Client: The target is SsrA-binding protein: MNITENRKAYHNYFIEDKYEAGISLQGWEVKAIKQNRVQLQESYIIIRNSEIFIVGMHISPLHTASKITDIDPKRNRKMLLKAKEINKLIGKVDQKGYSLVPLNLHFKNNLIKVEFALGKGKKSYDKRESLKNKEWNREKERLFKFSR

The starting binder is: DNLEAEVLVIDNGDEALIAIVMFNLDDESDVVQMIIEWELKDGEIKVEARLTSDEGIIGSIAKELRDFVNEIKGKYTFEEFLELLLEKIRELFQ

This is the structural model for those sequences.
């Protein structure tokens, strides 16, 4: 069951491989997320010291959380992924222009999961080093929109 | 229904990259990005298309669009290919 979607990721990145991970949450954060008090749109994923984190995800506390003194709505949150899988992602992200991008939060077996992707930034795309081995001496960019 | 598509085209004459992002405004999880790579090399036209998902209303539309791309690939200049592609998208989002 979907909790929230990062639709801007699809506009900002060429999306490639997708992955799923758990996320280490405090009790108040779980309660807030179950009431859809979470925003994913300004978040990103980093790997540091062989650990993987979602950064900039905002969780708004419920009124019942007023008794908790150490609330940080935007704290870095550790994602739960096996070390072998993290090491594989390190290699992939070291490729020029690639980033790890959160796509959504969802429930799986009553657990909150993060789906994320290996993506290449559309604005940071290095056209001179295209995988097709051609230099882009002259380029044209066009945008079209449709609705129903 | 409330469906939208945004098409970004980057080309340099011999190569092109087309990113099509399609959304269902009534279902936040119903979103697909389609990437089309078009290349003219040594007189040969190569076209590849891929989808991030084939599920939901948008997934069905994306599959139909990919089938259309496969039908017309290799037959047209890039500008002709793009014109046909955009017309098909307009038809699907009509």
């Amino acid at each position: 069951m979907n909790i929230t979607e990062n639709r801007k990721a699809y506009h900002n990145y060429f999306i490639e491989d997708k992955y799923e991970a758990g996320i280490s949450l405090q009790g108040w954060e779980v309660k807030a997320i179950k009431q859809n008090r979470v925003q994913l749109q300004e978040s990103y994923i980093i790997i540091r010291n062989s650990e993987i984190f979602i950064v900039g995800m905002h969780i708004s506390p419920l009124h019942t959380a007023s008794k908790i003194t150490d609330i940080d709505p935007k704290r870095n949150r550790k994602m739960l992924l096996k070390a072998k899988e993290i090491n594989k992602l390190i290699g992939k992200v070291d490729q020029k222009g690639y980033s790890l991008v959160p796509l959504n939060l969802h429930f799986k077996n009553n657990l909150i999961k993060v789906e994320f992707a290996l993506g290449k930034g559309k604005k940071s795309y290095d056209k001179r080093e295209s995988l097709k081995n051609k230099e882009w001496n002259r380029e044209k960019e066009r945008l079209f929109k449709f609705s129903r | 229904d409330n469906l939208e598509a945004e098409v970004l085209v980057i080309d340099n004459g011999d190569e092109a990259l087309i990113a099509i992002v399609m959304f269902n405004l009534d279902d936040e999880s119903d979103v697909v990005q389609m990437i089309i790579e078009w290349e003219l090399k040594d007189g040969e036209i190569k076209v590849e298309a891929r989808l991030t998902s084939d599920e939901g209303i948008i997934g069905s539309i994306a599959k139909e669009l990919r089938d259309f791309v496969n039908e017309i690939k290799g037959k047209y200049t890039f500008e002709e290919f793009l014109e046909l592609l955009l017309e098909k998208i307009r038809e699907l989002f009509q």

Consultant: Every structure and binding verdict here is computed, not measured.

Client: Does the mutant with binder Asp1 to Thr, Glu6 to Leu, Phe23 to Leu and Glu28 to Asp outperform the start?

Consultant: No, it is predicted to underperform. Originally, Asp1 pairs with target Arg148, while Glu6, Phe23 and Glu28 engage target Glu5, Arg7 and His11. The mutant cannot be placed reliably, so the cause is unclear.

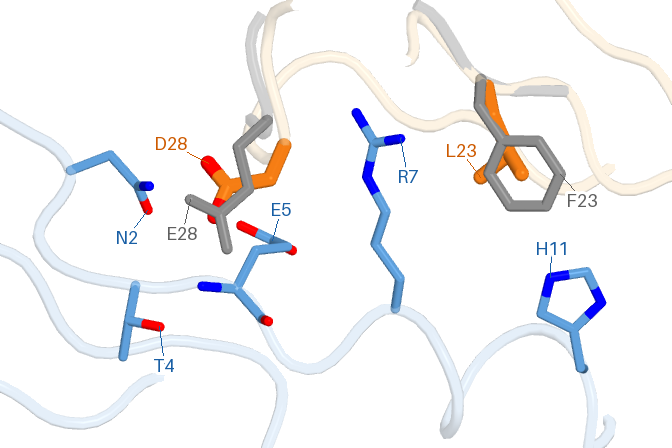
Glu28 to Asp and Phe23 to Leu are overlaid on the earlier pose near target Arg7 and His11, with old side chains gray, new ones orange and target residues blue. The close-ups each come from a single predicted structure, whose polar contacts are dashed; some don't hold up in repeat predictions, and the text doesn't count them.

Client: Do Glu28 to Asp, Arg50 to Thr and Phe78 to Glu help or hurt?

Consultant: They hurt predicted binding. Asp28 gains a salt bridge to target Arg7, but binder backbone hydrogen bonds to that arginine disappear, as does Arg50's bond to the target's Ile15 backbone. Those losses may outweigh the gain.

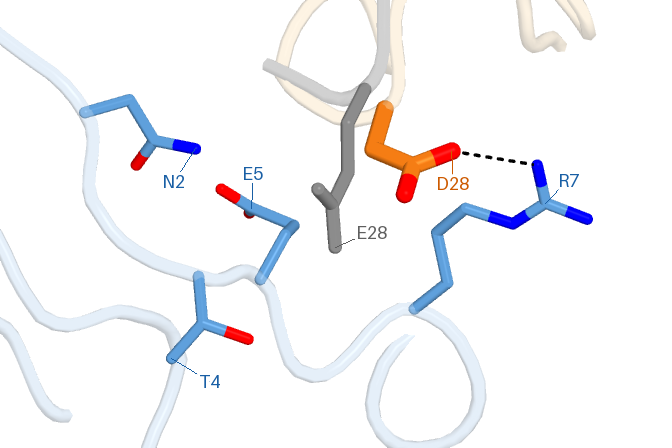
Glu28 to Asp is shown near target Glu5 and Arg7.

Client: Are Phe23 to Gln, Val31 to Pro and Ile35 to Asn bad news for binding?

Consultant: No, they are predicted good news. Phe23 only rests against target Arg7 and His11, whereas Gln23 hydrogen-bonds to both. Loop residue Pro31 touches target Arg7 as well as Tyr10, and Asn35 trades packing against target Phe14 for a bond to the Ile15 backbone. Amides plausibly suit this polar patch, though no substitution is isolated. This becomes the parent sequence.

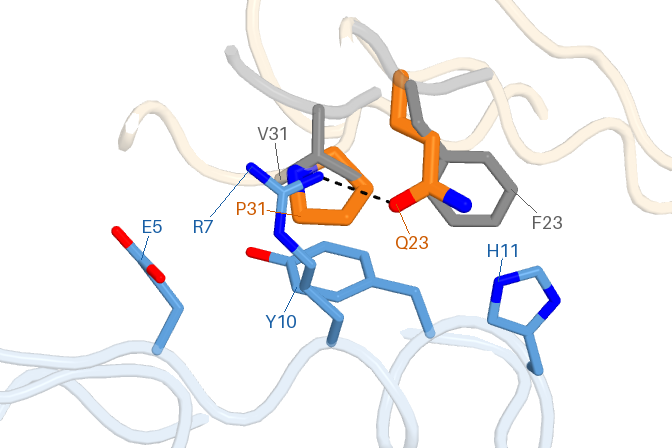
Phe23 to Gln and Val31 to Pro appear with target Arg7, Tyr10 and His11.

Client: Does the mutant with Glu15 to Asp, Val21 to Asp and Phe93 to Tyr outperform the parent sequence?

Consultant: No, its predicted binding is far worse. The binder shifts: positions 15 and 21 leave target Trp136, Tyr10 and His11 for salt bridges with target Lys134 and Arg128, while Tyr93 lies against the target's tail. A charge replacing the packed valine may drive the move.

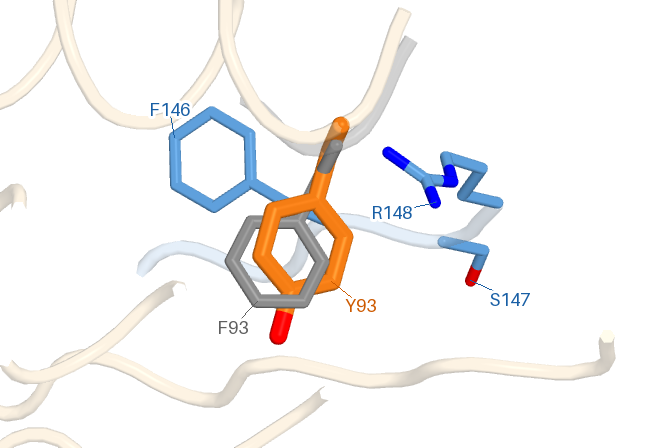
Phe93 to Tyr is shown by target Phe146 and Arg148, with the old binder overlaid on the new pose.

Client: Do Leu3 to Glu, Glu6 to Ala, Val7 to Ile and Asn35 to Lys help or hurt?

Consultant: They hurt greatly in the prediction, leaving no dependable placement. In the parent sequence, Leu3 and Val7 of the first strand pair backbones with target Arg148 and Phe144. Alanine cannot keep Glu6's hydrogen bond to target His11, which may contribute.

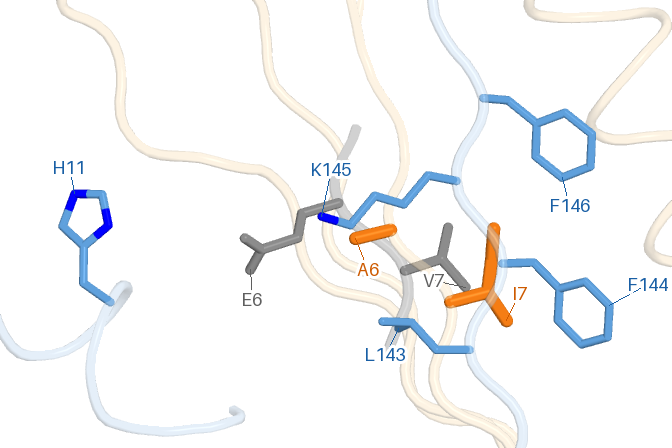
Val7 to Ile and Glu6 to Ala appear with target His11, Phe144 and Phe146.

Client: Are Ile10 to Val, Asn12 to Gln, Leu82 to Met and Arg90 to Lys bad news?

Consultant: Yes, very bad for predicted binding. Ile10 and Asn12 normally touch target Trp136, and Arg90 lies against target Phe146. The substitutions are conservative, yet no credible complex emerges to explain the loss.

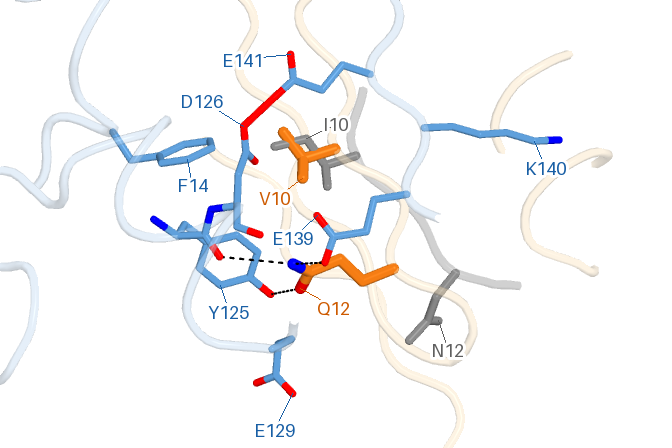
Ile10 to Val and Asn12 to Gln appear near target Tyr125 and Glu139.

Client: Does Asp1 to Ser alone outperform the parent sequence?

Consultant: No, it is predicted to underperform by a wide margin. Serine only grazes target Arg148, losing aspartate's salt bridge, and binder Asp30 stops resting against target Asn104. These small changes do not clearly explain so large a drop.

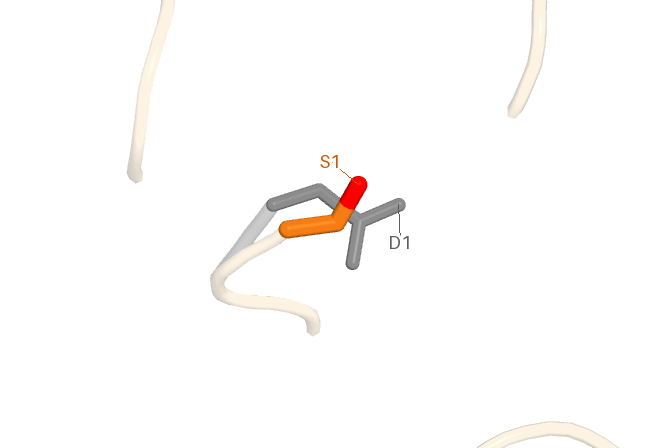
Asp1 to Ser is shown with the old binder overlaid on the new pose and no target residue close enough to draw.

Client: Do Leu8 to Lys, Asp11 to Glu and Arg90 to Ser help or hurt?

Consultant: They hurt modelled binding severely, and placement becomes uncertain. Leu8 sits against target Lys122 and Leu143, where lysine could be repelled. Asp11's salt bridge to target Arg142 and Arg90's contact with target Phe146 may also suffer.

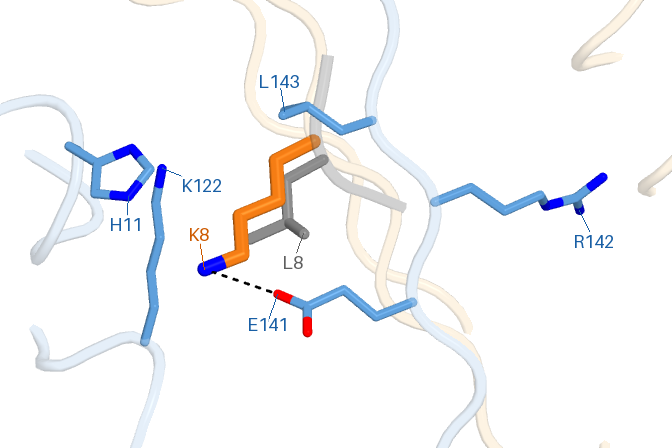
Leu8 to Lys appears with target Lys122, Glu141 and Leu143.

Client: Is Ala19 to Ser bad news?

Consultant: No, it is good news for predicted binding. This second-strand residue keeps its contact with target Phe14 and adds a hydrogen bond to target Lys122. The small hydroxyl apparently reaches a polar partner without crowding the ring. Ser19 joins the parent sequence.

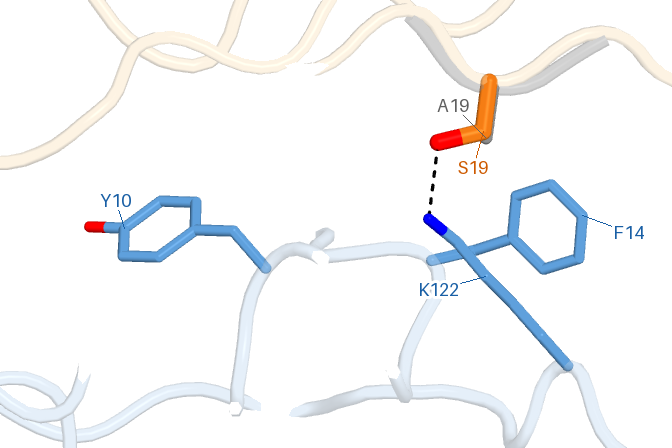
Ala19 to Ser is shown with target Phe14 and Lys122.

Client: Does the Gln33 to Lys mutant outperform that parent sequence?

Consultant: No, it is expected to bind far less well. Gln33, in the third strand, hydrogen-bonds to the target backbone at Tyr10, Tyr13 and Ile15. Lysine holds no lasting contact, and the binder shifts. An amide both donates and accepts hydrogen bonds while lysine only donates, which probably matters here.

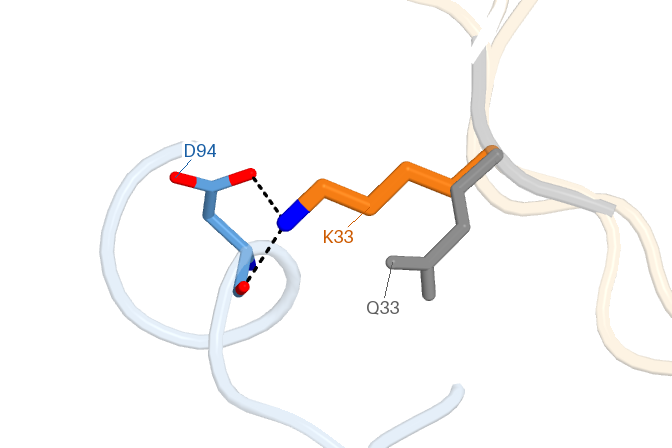
Gln33 to Lys is shown near target Asp94, with the old binder overlaid on the new pose.

Client: Does Glu15 to Leu help or hurt?

Consultant: Neither, as predicted. Leucine settles against target Trp136, which glutamate only brushes, but the added contact brings no evident benefit. Glu15 stays.

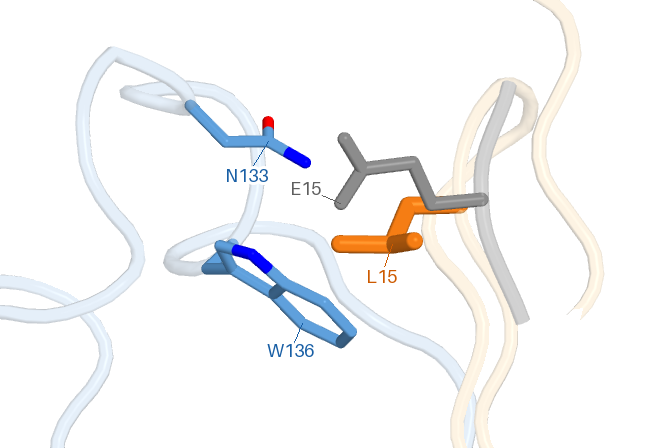
Glu15 to Leu appears beside target Asn133 and Trp136.

Client: Are Asp1 to Ser, Glu28 to Lys, Ile57 to Lys and Leu92 to Met bad news?

Consultant: No, predicted binding improves, and all four enter the parent sequence. Lys28 keeps a backbone bond to target Asn2, adds a bond to the target's Ile3 backbone and lies against target Glu5, where a positive charge may fit better. Position 57 still has no stable contact, and Met92 retains a backbone bond to target Arg148. Ser1 again loses the salt bridge, so its earlier penalty seems to be offset or dependent on context.

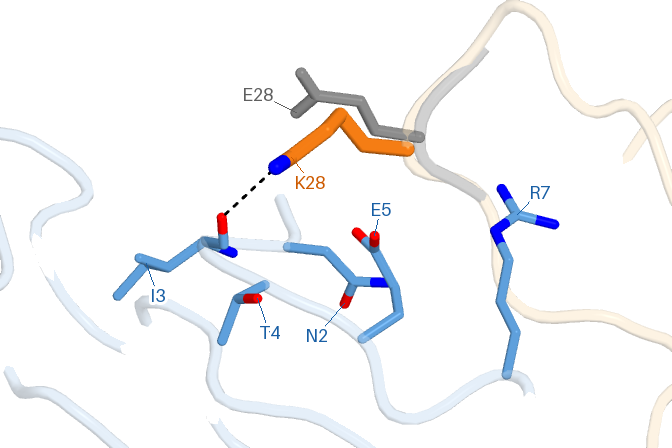
Glu28 to Lys is shown with target Asn2, Ile3 and Glu5.

Client: Does the Thr77 to Asp mutant outperform the parent sequence?

Consultant: No, they are predicted to perform alike. Neither residue engages the target consistently from this loop, and Thr77 stays.

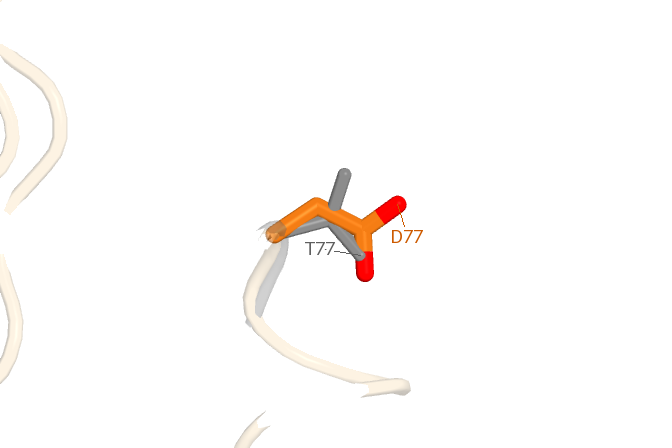
Thr77 to Asp is shown with no target residue close enough to draw.

Client: Do Ile10 to Leu, Asp11 to Glu, Lys28 to Glu and Pro31 to Ile help or hurt?

Consultant: They hurt predicted binding badly, with no trustworthy placement. Two patches change together: Ile10 and Asp11 normally meet target Glu139, Lys140 and Arg142, while Lys28 and Pro31 meet the target's N-terminal region. Either could be responsible.

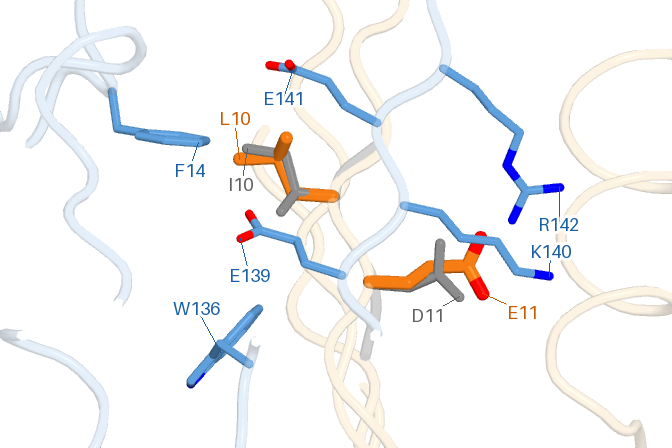
Asp11 to Glu and Ile10 to Leu are overlaid on the earlier pose near target Glu139, Lys140 and Arg142.

Client: Are Glu4 to Asp, Val7 to Ile, Asn12 to Ser and Glu79 to Lys bad news?

Consultant: Yes, the prediction is far worse, and the complex is unresolved. Lys79 reverses a charge that pairs with target Arg142, and isoleucine might crowd Val7's place against target Phe144 and Phe146, but neither is tested alone.

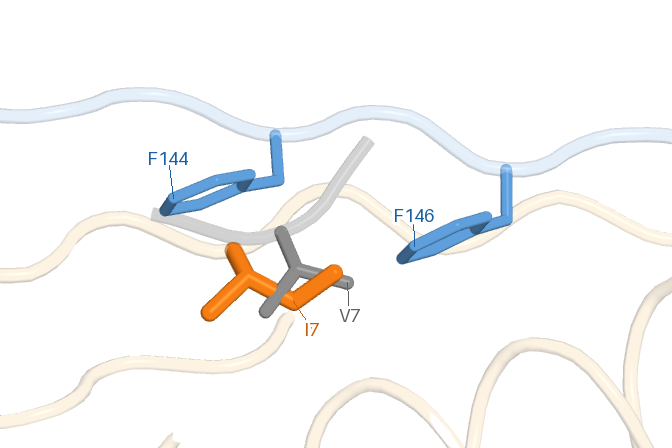
Val7 to Ile appears with target Phe144 and Phe146.

Client: Does Ala16 to Gly outperform the parent sequence?

Consultant: No, modelled binding is about equal. Neither residue makes a lasting target contact. Binder Val9 gains contact with target Arg142, while binder Leu17 loses target Phe14. Ala16 stays.

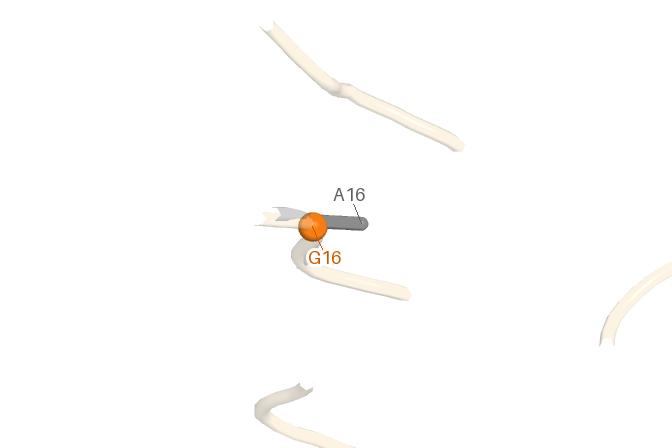
Ala16 to Gly is shown with no target residue within drawing range.

Client: Do Asn2 to Arg, Val9 to His, Gln23 to Trp and Thr52 to Val help or hurt?

Consultant: They sharply hurt predicted binding, and no reliable arrangement appears. Val9 normally rests against target Phe144, Thr52 against target Ile15, and Gln23 bonds to target Arg7 and His11. The bulkier rings may not fit, though individual effects are unknown.

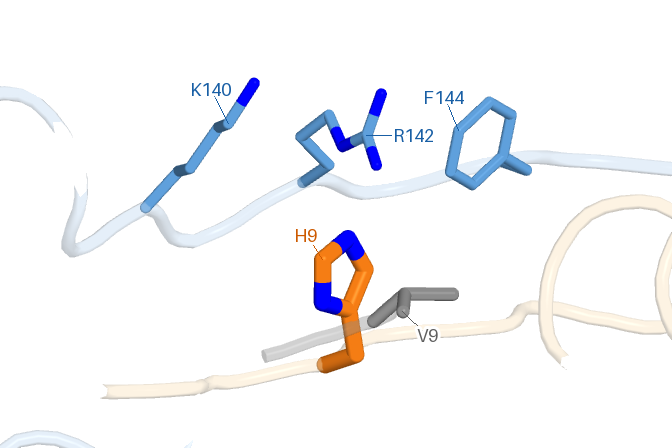
Val9 to His appears with target Lys140, Arg142 and Phe144.

Client: Which design comes out best?

Consultant: The one carrying Asp1 to Ser, Ala19 to Ser, Phe23 to Gln, Glu28 to Lys, Val31 to Pro, Ile35 to Asn, Ile57 to Lys and Leu92 to Met. It is predicted to bind far better than the start, with a confidently modelled interface: SNLEAEVLVIDNGDEALISIVMQNLDDKSDPVQMNIEWELKDGEIKVEARLTSDEGKIGSIAKELRDFVNEIKGKYTFEEFLELLLEKIREMFQ

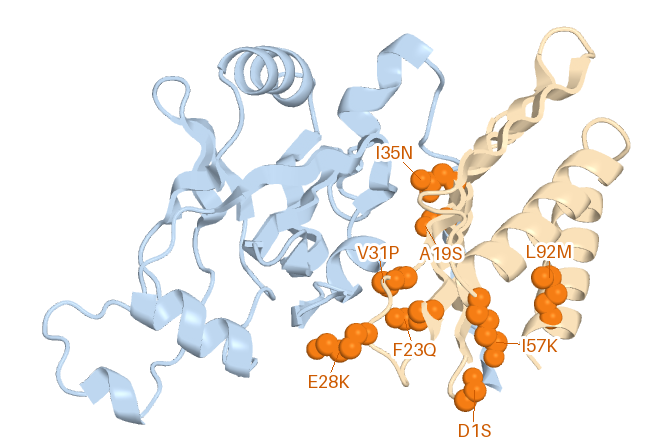
The final complex shows the target in pale blue and the binder in pale orange, with side chains that differ from the start as orange spheres.

Client: What does this target want from a binder?

Consultant: The predictions favor a strand whose backbone, at binder positions 3, 5, 7, 9 and 11, pairs with the target from Lys140 to Arg148. Nonpolar Ala5, Val7 and Val9, with helix residues Leu86 and Ile89, cover target Phe144 and Phe146. Acidic Glu6 meets target Lys145, and Asp11 and Glu79 meet target Arg142.

Alongside that strand, they favor hydrogen-bonding side chains: amides at binder positions 23, 33 and 35, and serine at 19. Nonpolar Val21 and Pro31 cover target Tyr10, and Lys28 sits by target Glu5. Of these, only Ser19 and Gln33 have support from single substitutions.

The predictions argue against lysine at binder position 33 and against changing Asp1 to Ser on its own. More tentatively, they disfavor charges at 8 and 21, extra bulk at 7 and 9, a longer acid at 11 and charge reversal at 79.